Scientist: A tryptophan on one strand of this imm11 family protein, from unclassified Snodgrassella, meets several side chains of our starting nanobody.

The target is: SFDFYRCCGFIVISPRLATLLSSYKDFLKDVQLLDANVVINGQNHSGFKALNILRMLSCIDVDKSDSEPLLANLPDSPLWFTKIVFKQNIVEDFCMARCQESEEHIVMSDKLRQFFIENNIKGIDL

The nanobody, our first reference, is: EVQLQASGGGLVQAGGSLRLSCAASGSIFSIKAMAWYRQSPGKERELVAKSVGDLTEYADSVKGRFTISNDAAKNTVDLQMNSLKPEDTAVYYCNAHIIRPRGFLAVREDVWGQGTQVTVSS

Here is the predicted structure of the unmutated complex.
Amino acid sequence: SFDFYRCCGFIVISPRLATLLSSYKDFLKDVQLLDANVVINGQNHSGFKALNILRMLSCIDVDKSDSEPLLANLPDSPLWFTKIVFKQNIVEDFCMARCQESEEHIVMSDKLRQFFIENNIKGIDL
Amino acid sequence: EVQLQASGGGLVQAGGSLRLSCAASGSIFSIKAMAWYRQSPGKERELVAKSVGDLTEYADSVKGRFTISNDAAKNTVDLQMNSLKPEDTAVYYCNAHIIRPRGFLAVREDVWGQGTQVTVSS
Repeated sequence: SFDFYRCCGFIVISPRLATLLSSYKDFLKDVQLLDANVVINGQNHSGFKALNILRMLSCIDVDKSDSEPLLANLPDSPLWFTKIVFKQNIVEDFCMARCQESEEHIVMSDKLRQFFIENNIKGIDL
Repeated sequence: EVQLQASGGGLVQAGGSLRLSCAASGSIFSIKAMAWYRQSPGKERELVAKSVGDLTEYADSVKGRFTISNDAAKNTVDLQMNSLKPEDTAVYYCNAHIIRPRGFLAVREDVWGQGTQVTVSS
């Protein structure tokens, strides 16, 4: 089982991950953990949370990335990236943020990434 | 994986109408765009109509005759084709730009359907 799931436009996290993140209040400065009703085989499972990421950062180096507008007749339409190059050395103090250039993409601080590695968090590679 | 299933093609006389439908199924986090393309023998595939949320784009040759509509709840896109002409004869392909879930990662995928033949006789 995993600690992260993407479903129906939401990210849902396991009770284990919710508890771990709550032990580090600084990790929660950029996010809200909202109660989620998870039903598997007709049974409710408690402790799952919806992860609402409040922070938006400019994370994608558009000049080095490959992209095109989703609508050719509207150049200001959202971009569809076929190759993403992320910016290096983001100087803002953050733990977790969505990329303003493509909101489905999420970045984490090195500190949070190490915390996930140390706690064997599952679902990152999927 | 994600699959697109197209339906609604067939043979129709000039001036007639057809409605094409395309449904996306599989492991889908979100659909960013759905579109219809067509390809006539000996020609390159061309965009017919594209839907991105509430925004649409049409090829000049079909404006006023074709209408694209989507249903985000059902992951479907339809193409209503009116006032059909022999030059509309082609294989019509649906296409989608899709985000698939893979744990924390968002996997971007450009998916094509199998195509459906539309033939317009004079």

Numbering runs sequentially along each chain, without an antibody scheme. How should I read the substitutions in the binder?

Colleague: As predictions: every structure and outcome here is computed, and none is measured.

Scientist: Take arginine in place of Ser30 and His97, valine in place of Ile31 and glycine in place of Arg108. In CDR3, His97 touches target Leu70 and Trp80, and Arg108 touches Trp80, Phe81, Ile84 and His105. The CDR1 pair makes no steady contact.

Colleague: The set is predicted to be roughly neutral. Gly108 gives up nearly everything, but Arg30 and Arg97 form salt bridges with target Glu104 and Glu68, respectively, which may compensate. The reference stays.

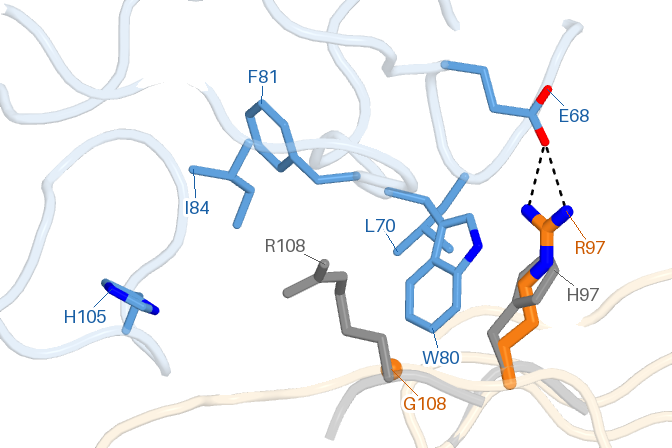
Binder Gly108 and Arg97 are shown near target Glu68, Trp80 and Phe81, with old side chains gray, new ones orange and target residues blue. Dashes in these pictures mark polar contacts in a single prediction; only those that persist from model to model count as bonds in the text.

Scientist: What about serine in place of Leu55, which lies against target Leu71 and Leu74 from CDR2, and tyrosine in place of Arg102, which grazes target Asp125?

Colleague: Predicted binding is much weaker, with no reliable placement of the binder. Serine is probably too small and polar for those leucines, though Tyr102 may contribute.

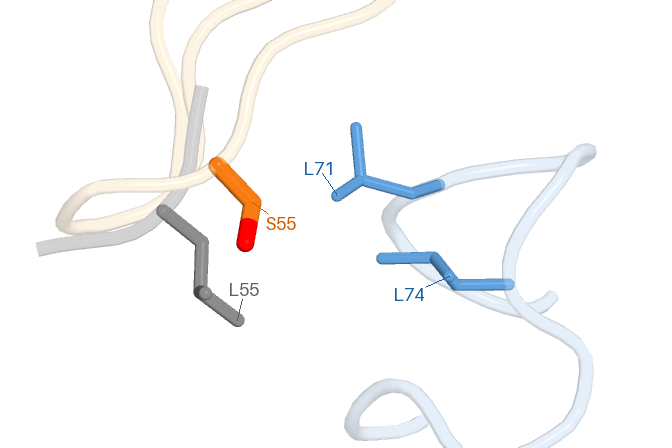
Serine replaces binder Leu55 beside target Leu71 and Leu74.

Scientist: Consider leucine in place of Val52, glycine in place of His97 and Leu105, and tyrosine in place of Arg108. Val52 contacts target Leu70 and Leu71, Leu105 contacts Asp125, and the others share Trp80.

Colleague: That mutant underperforms badly in silico. Its position is uncertain, and with so many contacts disturbed, no single cause stands out.

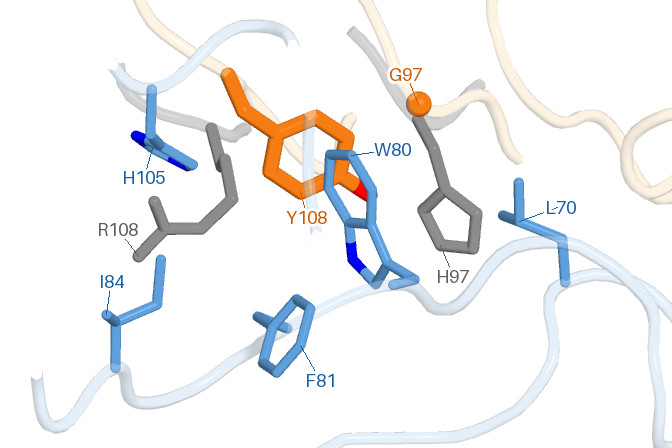
Binder Tyr108 and Gly97 are overlaid on the reference pose near target Leu70, Trp80 and Phe81.

Scientist: And leucine in place of Phe29 and Ala106, tyrosine in place of Ser30 and tryptophan in place of Phe104? Phe29 touches target Arg6, Gly9 and Phe10, and Ala106 touches Glu104. Phe104 sits among target Phe4, Ile106, Met108 and Ile124.

Colleague: Predicted affinity decreases sharply, and no dependable complex emerges. Tryptophan may overfill that hydrophobic patch, but it is one of several suspects.

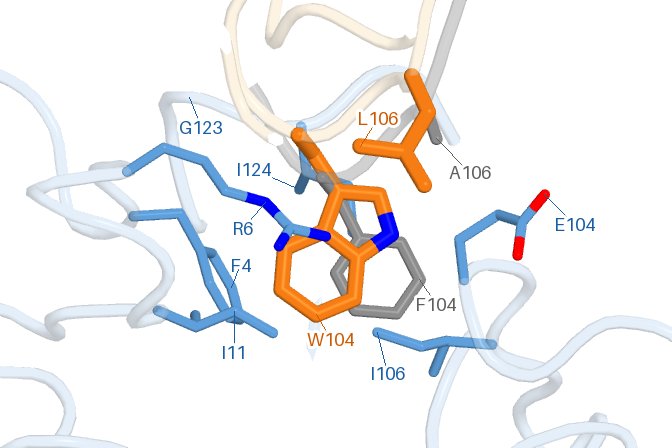
Binder Trp104 and Leu106 appear with target Phe4, Glu104, Ile106 and Ile124.

Scientist: How about alanine in place of the noncontacting Ser30, with proline in place of Leu55 at the target's leucines?

Colleague: It is far less likely to bind, by the model, and has no settled orientation. Proline could both shorten the hydrophobic reach and distort CDR2.

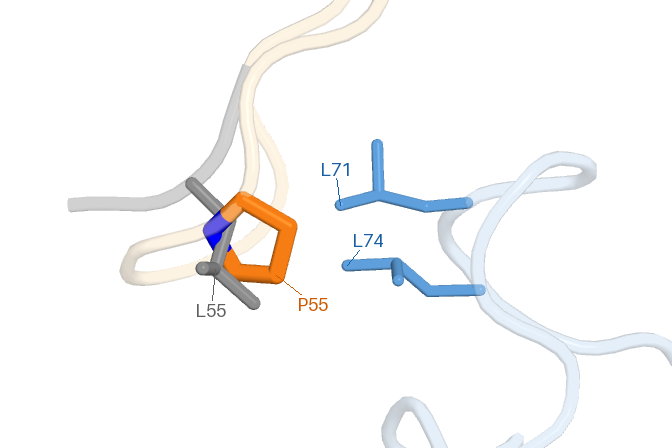
Binder Pro55 is overlaid on the reference pose beside target Leu71 and Leu74.

Scientist: Try valine in place of Phe29 and Ala106, serine in place of His97 and phenylalanine in place of Pro101. Pro101 shares target Arg6 with Phe29, while the others contact Glu104, Leu70 and Trp80.

Colleague: Together they are predicted to be strongly deleterious. The structure is too uncertain for contacts to explain why.

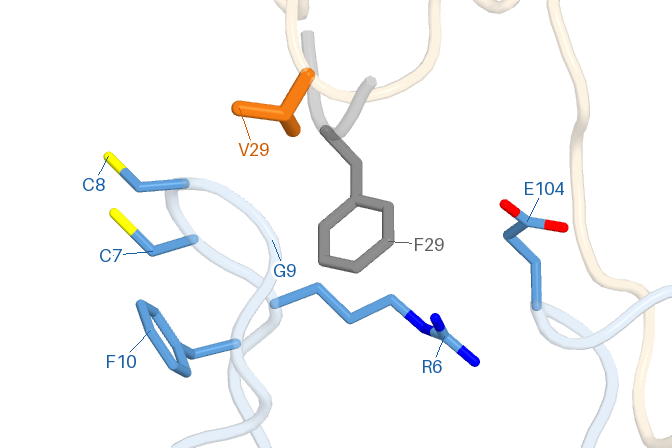
Binder Val29 is overlaid on the reference pose near target Arg6, Gly9 and Phe10.

Scientist: What of arginine in place of Lys32 and serine in place of the peripheral Arg102? Lys32 rests on target Trp80 and forms a salt bridge with Glu104.

Colleague: Predicted affinity decreases steeply, without a trustworthy arrangement. Position 32 keeps its charge, so perhaps shape matters there, or Arg102 matters more than its contacts suggest.

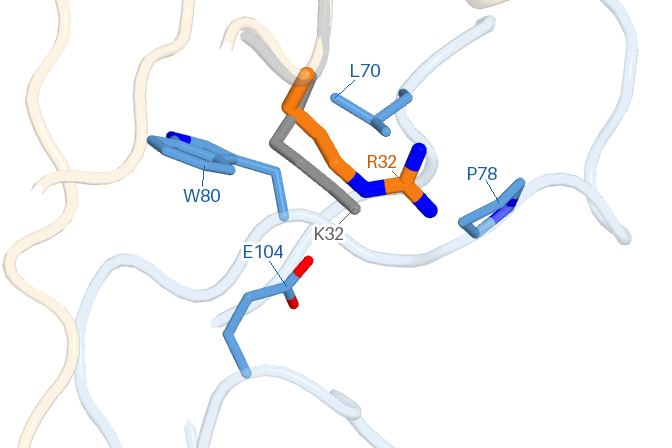
Binder Arg32 is overlaid on the reference pose near target Trp80 and Glu104.

Scientist: Now isoleucine in place of Gly103, which only brushes target Arg6 and Gly123, and serine in place of Leu105, which lies against Asp125?

Colleague: Predicted binding is much stronger, and this becomes the reference. Ile103 nestles against target Phe4, Tyr5, Arg6, Ile11 and Ile124, while Ser105 makes little contact. Binder Phe104 gains a backbone hydrogen bond with target Ile106, binder Arg108 bonds to target Ser102, and binder Phe29 loses its contacts. Covering a largely hydrophobic surface is the likely benefit, although neither substitution appears alone.

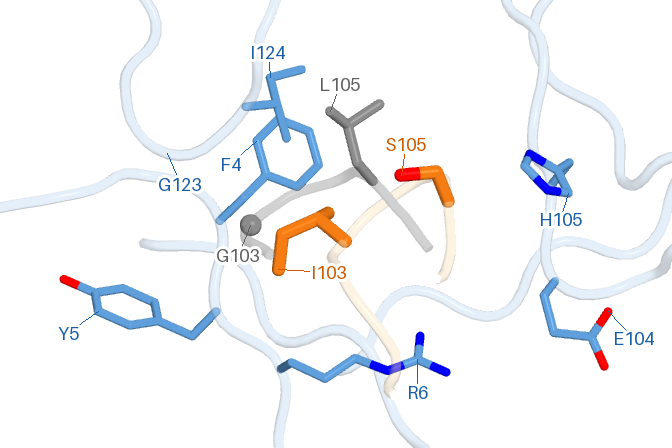
Binder Ile103 and Ser105 appear with target Phe4, Tyr5, Arg6 and Ile124.

Scientist: From there, what about arginine in place of Ser30, still without a partner, and proline in place of Ala106, on target Glu104?

Colleague: The mutant underperforms by a wide margin in silico. Arg30 pairs with target Glu104 and Pro106 touches Glu104 and His105, but binder His97 leaves target Leu70. Proline may strain CDR3.

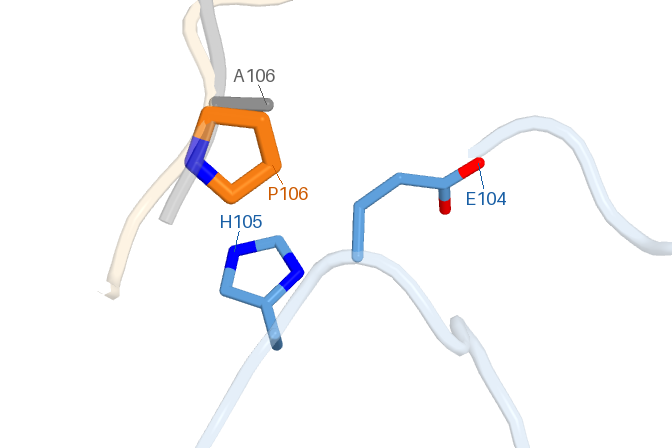
Proline replaces binder Ala106 beside target Glu104 and His105.

Scientist: Consider arginine in place of Lys50, asparagine in place of Thr56, lysine in place of Arg102 and leucine in place of Ala106. Lys50 hydrogen-bonds to target Leu70's backbone and touches Leu71, Ala106 meets Glu104, and the others merely skim the surface.

Colleague: Predicted binding is far weaker. Leu106 adds target Arg6, but Arg50 loses the hydrogen bond, Ile103 leaves target Tyr5, and Phe104 loses its backbone bond to target Ile106. Those losses plausibly outweigh the added contact.

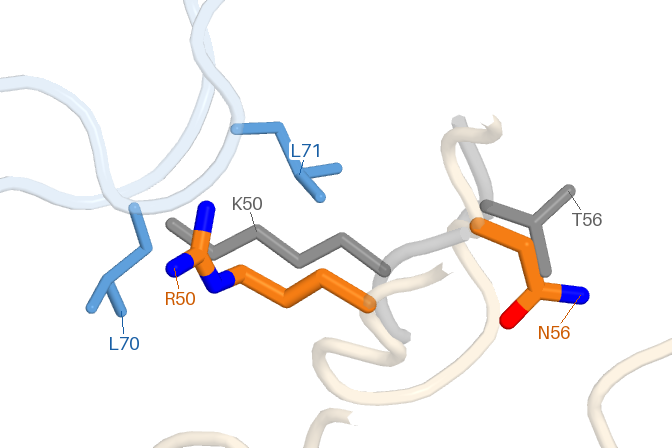
Binder Arg50 and Asn56 appear with target Leu70 and Leu71.

Scientist: And tyrosine in place of His97, against target Leu70 and Trp80, with proline in place of Ala106, against Glu104?

Colleague: Predicted affinity decreases greatly. Tyr97 keeps the same partners and Pro106 adds target His105, so the contacts don't explain it.

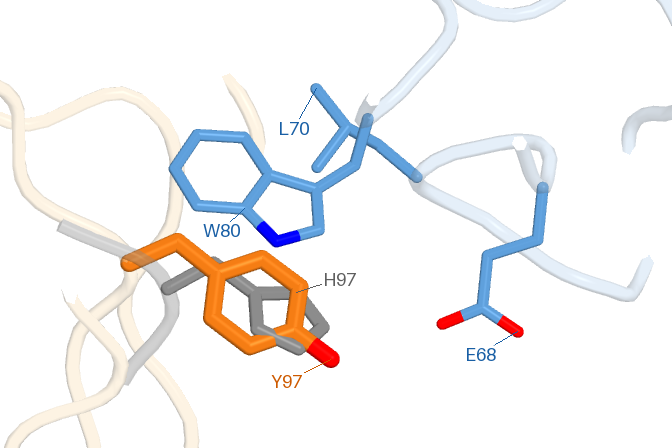
Tyrosine replaces binder His97 near target Glu68, Leu70 and Trp80.

Scientist: Suppose we have phenylalanine in place of Leu55, on target Leu71 and Leu74, and leucine in place of Ala106, on Glu104.

Colleague: The pair is predicted to be highly deleterious, with no convincing placement. Either position may lack room for extra bulk.

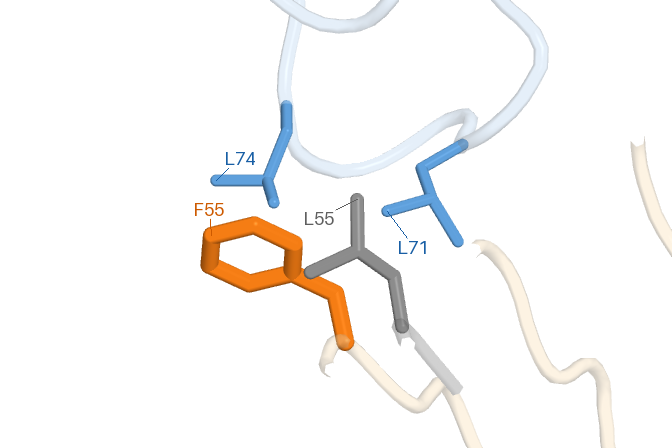
Phenylalanine replaces binder Leu55 beside target Leu71 and Leu74.

Scientist: What about methionine in place of Arg102, now grazing target Arg6, and proline in place of Ala106, next to Glu104?

Colleague: By the model, it is much less likely to bind. Met102 finds no steady partner, and Pro106 again touches target Glu104 and His105. Proline recurs in three poor predictions, suggesting that its rigid backbone fits badly, though it always has company.

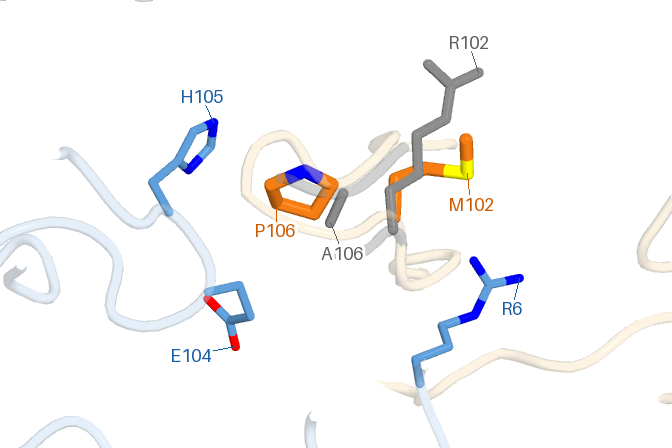
Binder Pro106 and Met102 appear with target Arg6, Glu104 and His105.

Scientist: Take leucine in place of His97, on target Leu70 and Trp80, and tyrosine in place of Phe104, whose hydrophobic patch now includes target Ile11 and Met96.

Colleague: Predicted binding is much weaker, and the binder shifts. Tyr104 hardly contacts the target, Leu97 retains only Trp80, and Ile103 loses target Tyr5 and Arg6. The added hydroxyl may be costly to bury among nonpolar residues, though Leu97 could share the blame.

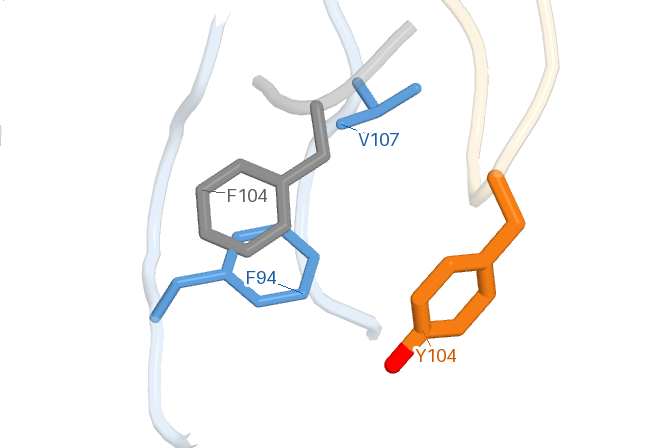
Binder Tyr104 appears near target Phe94 and Val107, with the old binder overlaid on the new pose.

Scientist: How about arginine in place of Ser30, and leucine in place of Ile98, Pro101 and Glu109? Ser30 has no steady contact, Pro101 now just brushes target Arg6, and the other two graze Trp80.

Colleague: Predicted affinity increases, making this the reference. Leu101 lies against target Arg6 and Glu104, and Ile103 gains a backbone hydrogen bond to Arg6. The other new residues make only glancing contact. Replacing proline may let CDR3 settle closer, but the credit belongs to the set.

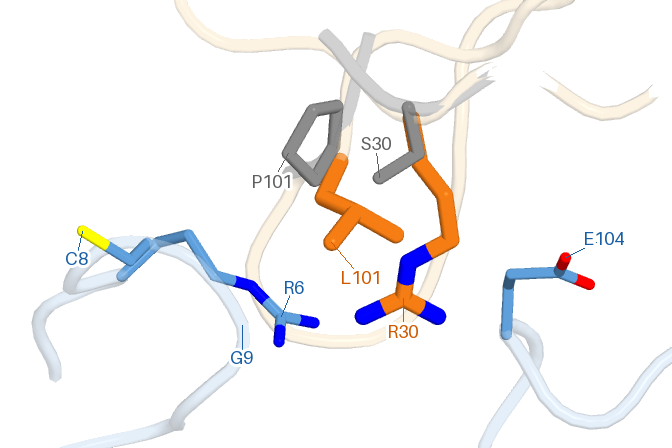
Binder Leu101 and Arg30 appear with target Arg6, Gly9 and Glu104.

Scientist: And leucine in place of Val52, against target Leu70 and Leu71, with lysine in place of Ser105, which skims Glu104 and His105?

Colleague: It underperforms severely in silico, with no reliable complex. Both mutants carrying Leu52 fare poorly, hinting at a tight fit, but both have other substitutions.

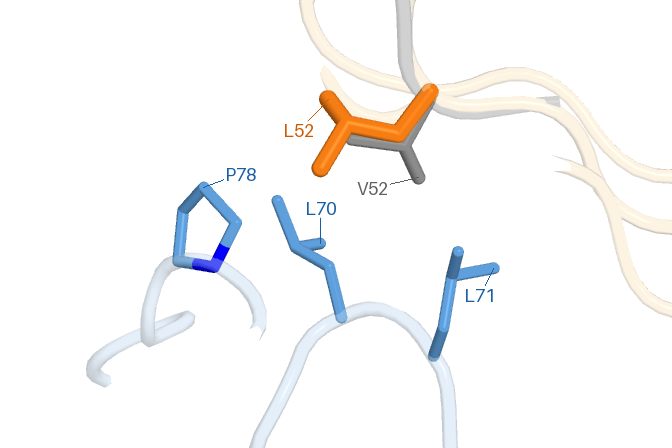
Binder Leu52 is overlaid on the reference pose near target Leu70, Leu71 and Pro78.

Scientist: Which design comes out best overall?

Colleague: The one carrying Ile103 and Ser105, followed by Arg30, Leu98, Leu101 and Leu109. Its predicted binding is far stronger than the starting nanobody's, and its interface is modelled with confidence.

Its sequence is: EVQLQASGGGLVQAGGSLRLSCAASGSIFRIKAMAWYRQSPGKERELVAKSVGDLTEYADSVKGRFTISNDAAKNTVDLQMNSLKPEDTAVYYCNAHLIRLRIFSAVRLDVWGQGTQVTVSS

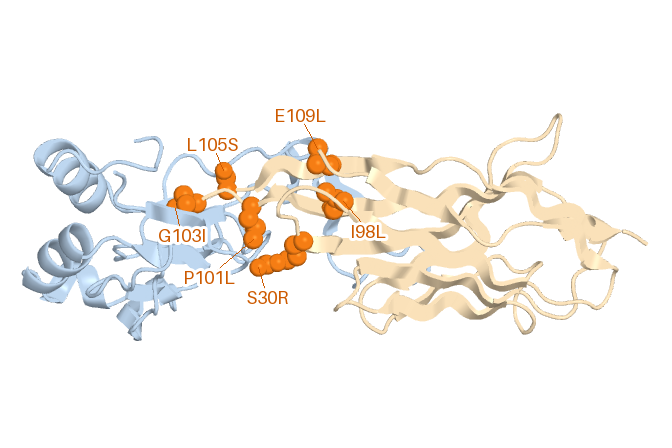
The whole final complex shows the target in pale blue and the binder in pale orange, with substituted side chains as orange spheres.

Scientist: So what does this target want from a binder?

Colleague: The predictions favor hydrophobic side chains in CDR3, Ile103 and Phe104, on the patch around target Phe4 and Ile124, supported by binder Leu101 and backbone hydrogen bonds to target Arg6 and Ile106. Around target Trp80, they favor keeping binder Lys32, His97, Ile99 and Arg108, with the lysine's charge meeting target Glu104, although His97 and Arg108 are replaceable in one combination. The target's leucine-rich loop suits the binder's aliphatic Val52 and Leu55, while Lys50 and Glu57 hydrogen-bond to that loop's backbone.

The cautions all come from combined substitutions. In the binder, the predictions disfavor tyrosine or tryptophan at 104, proline or added bulk at 106, leucine at 52, and serine, proline or phenylalanine at 55.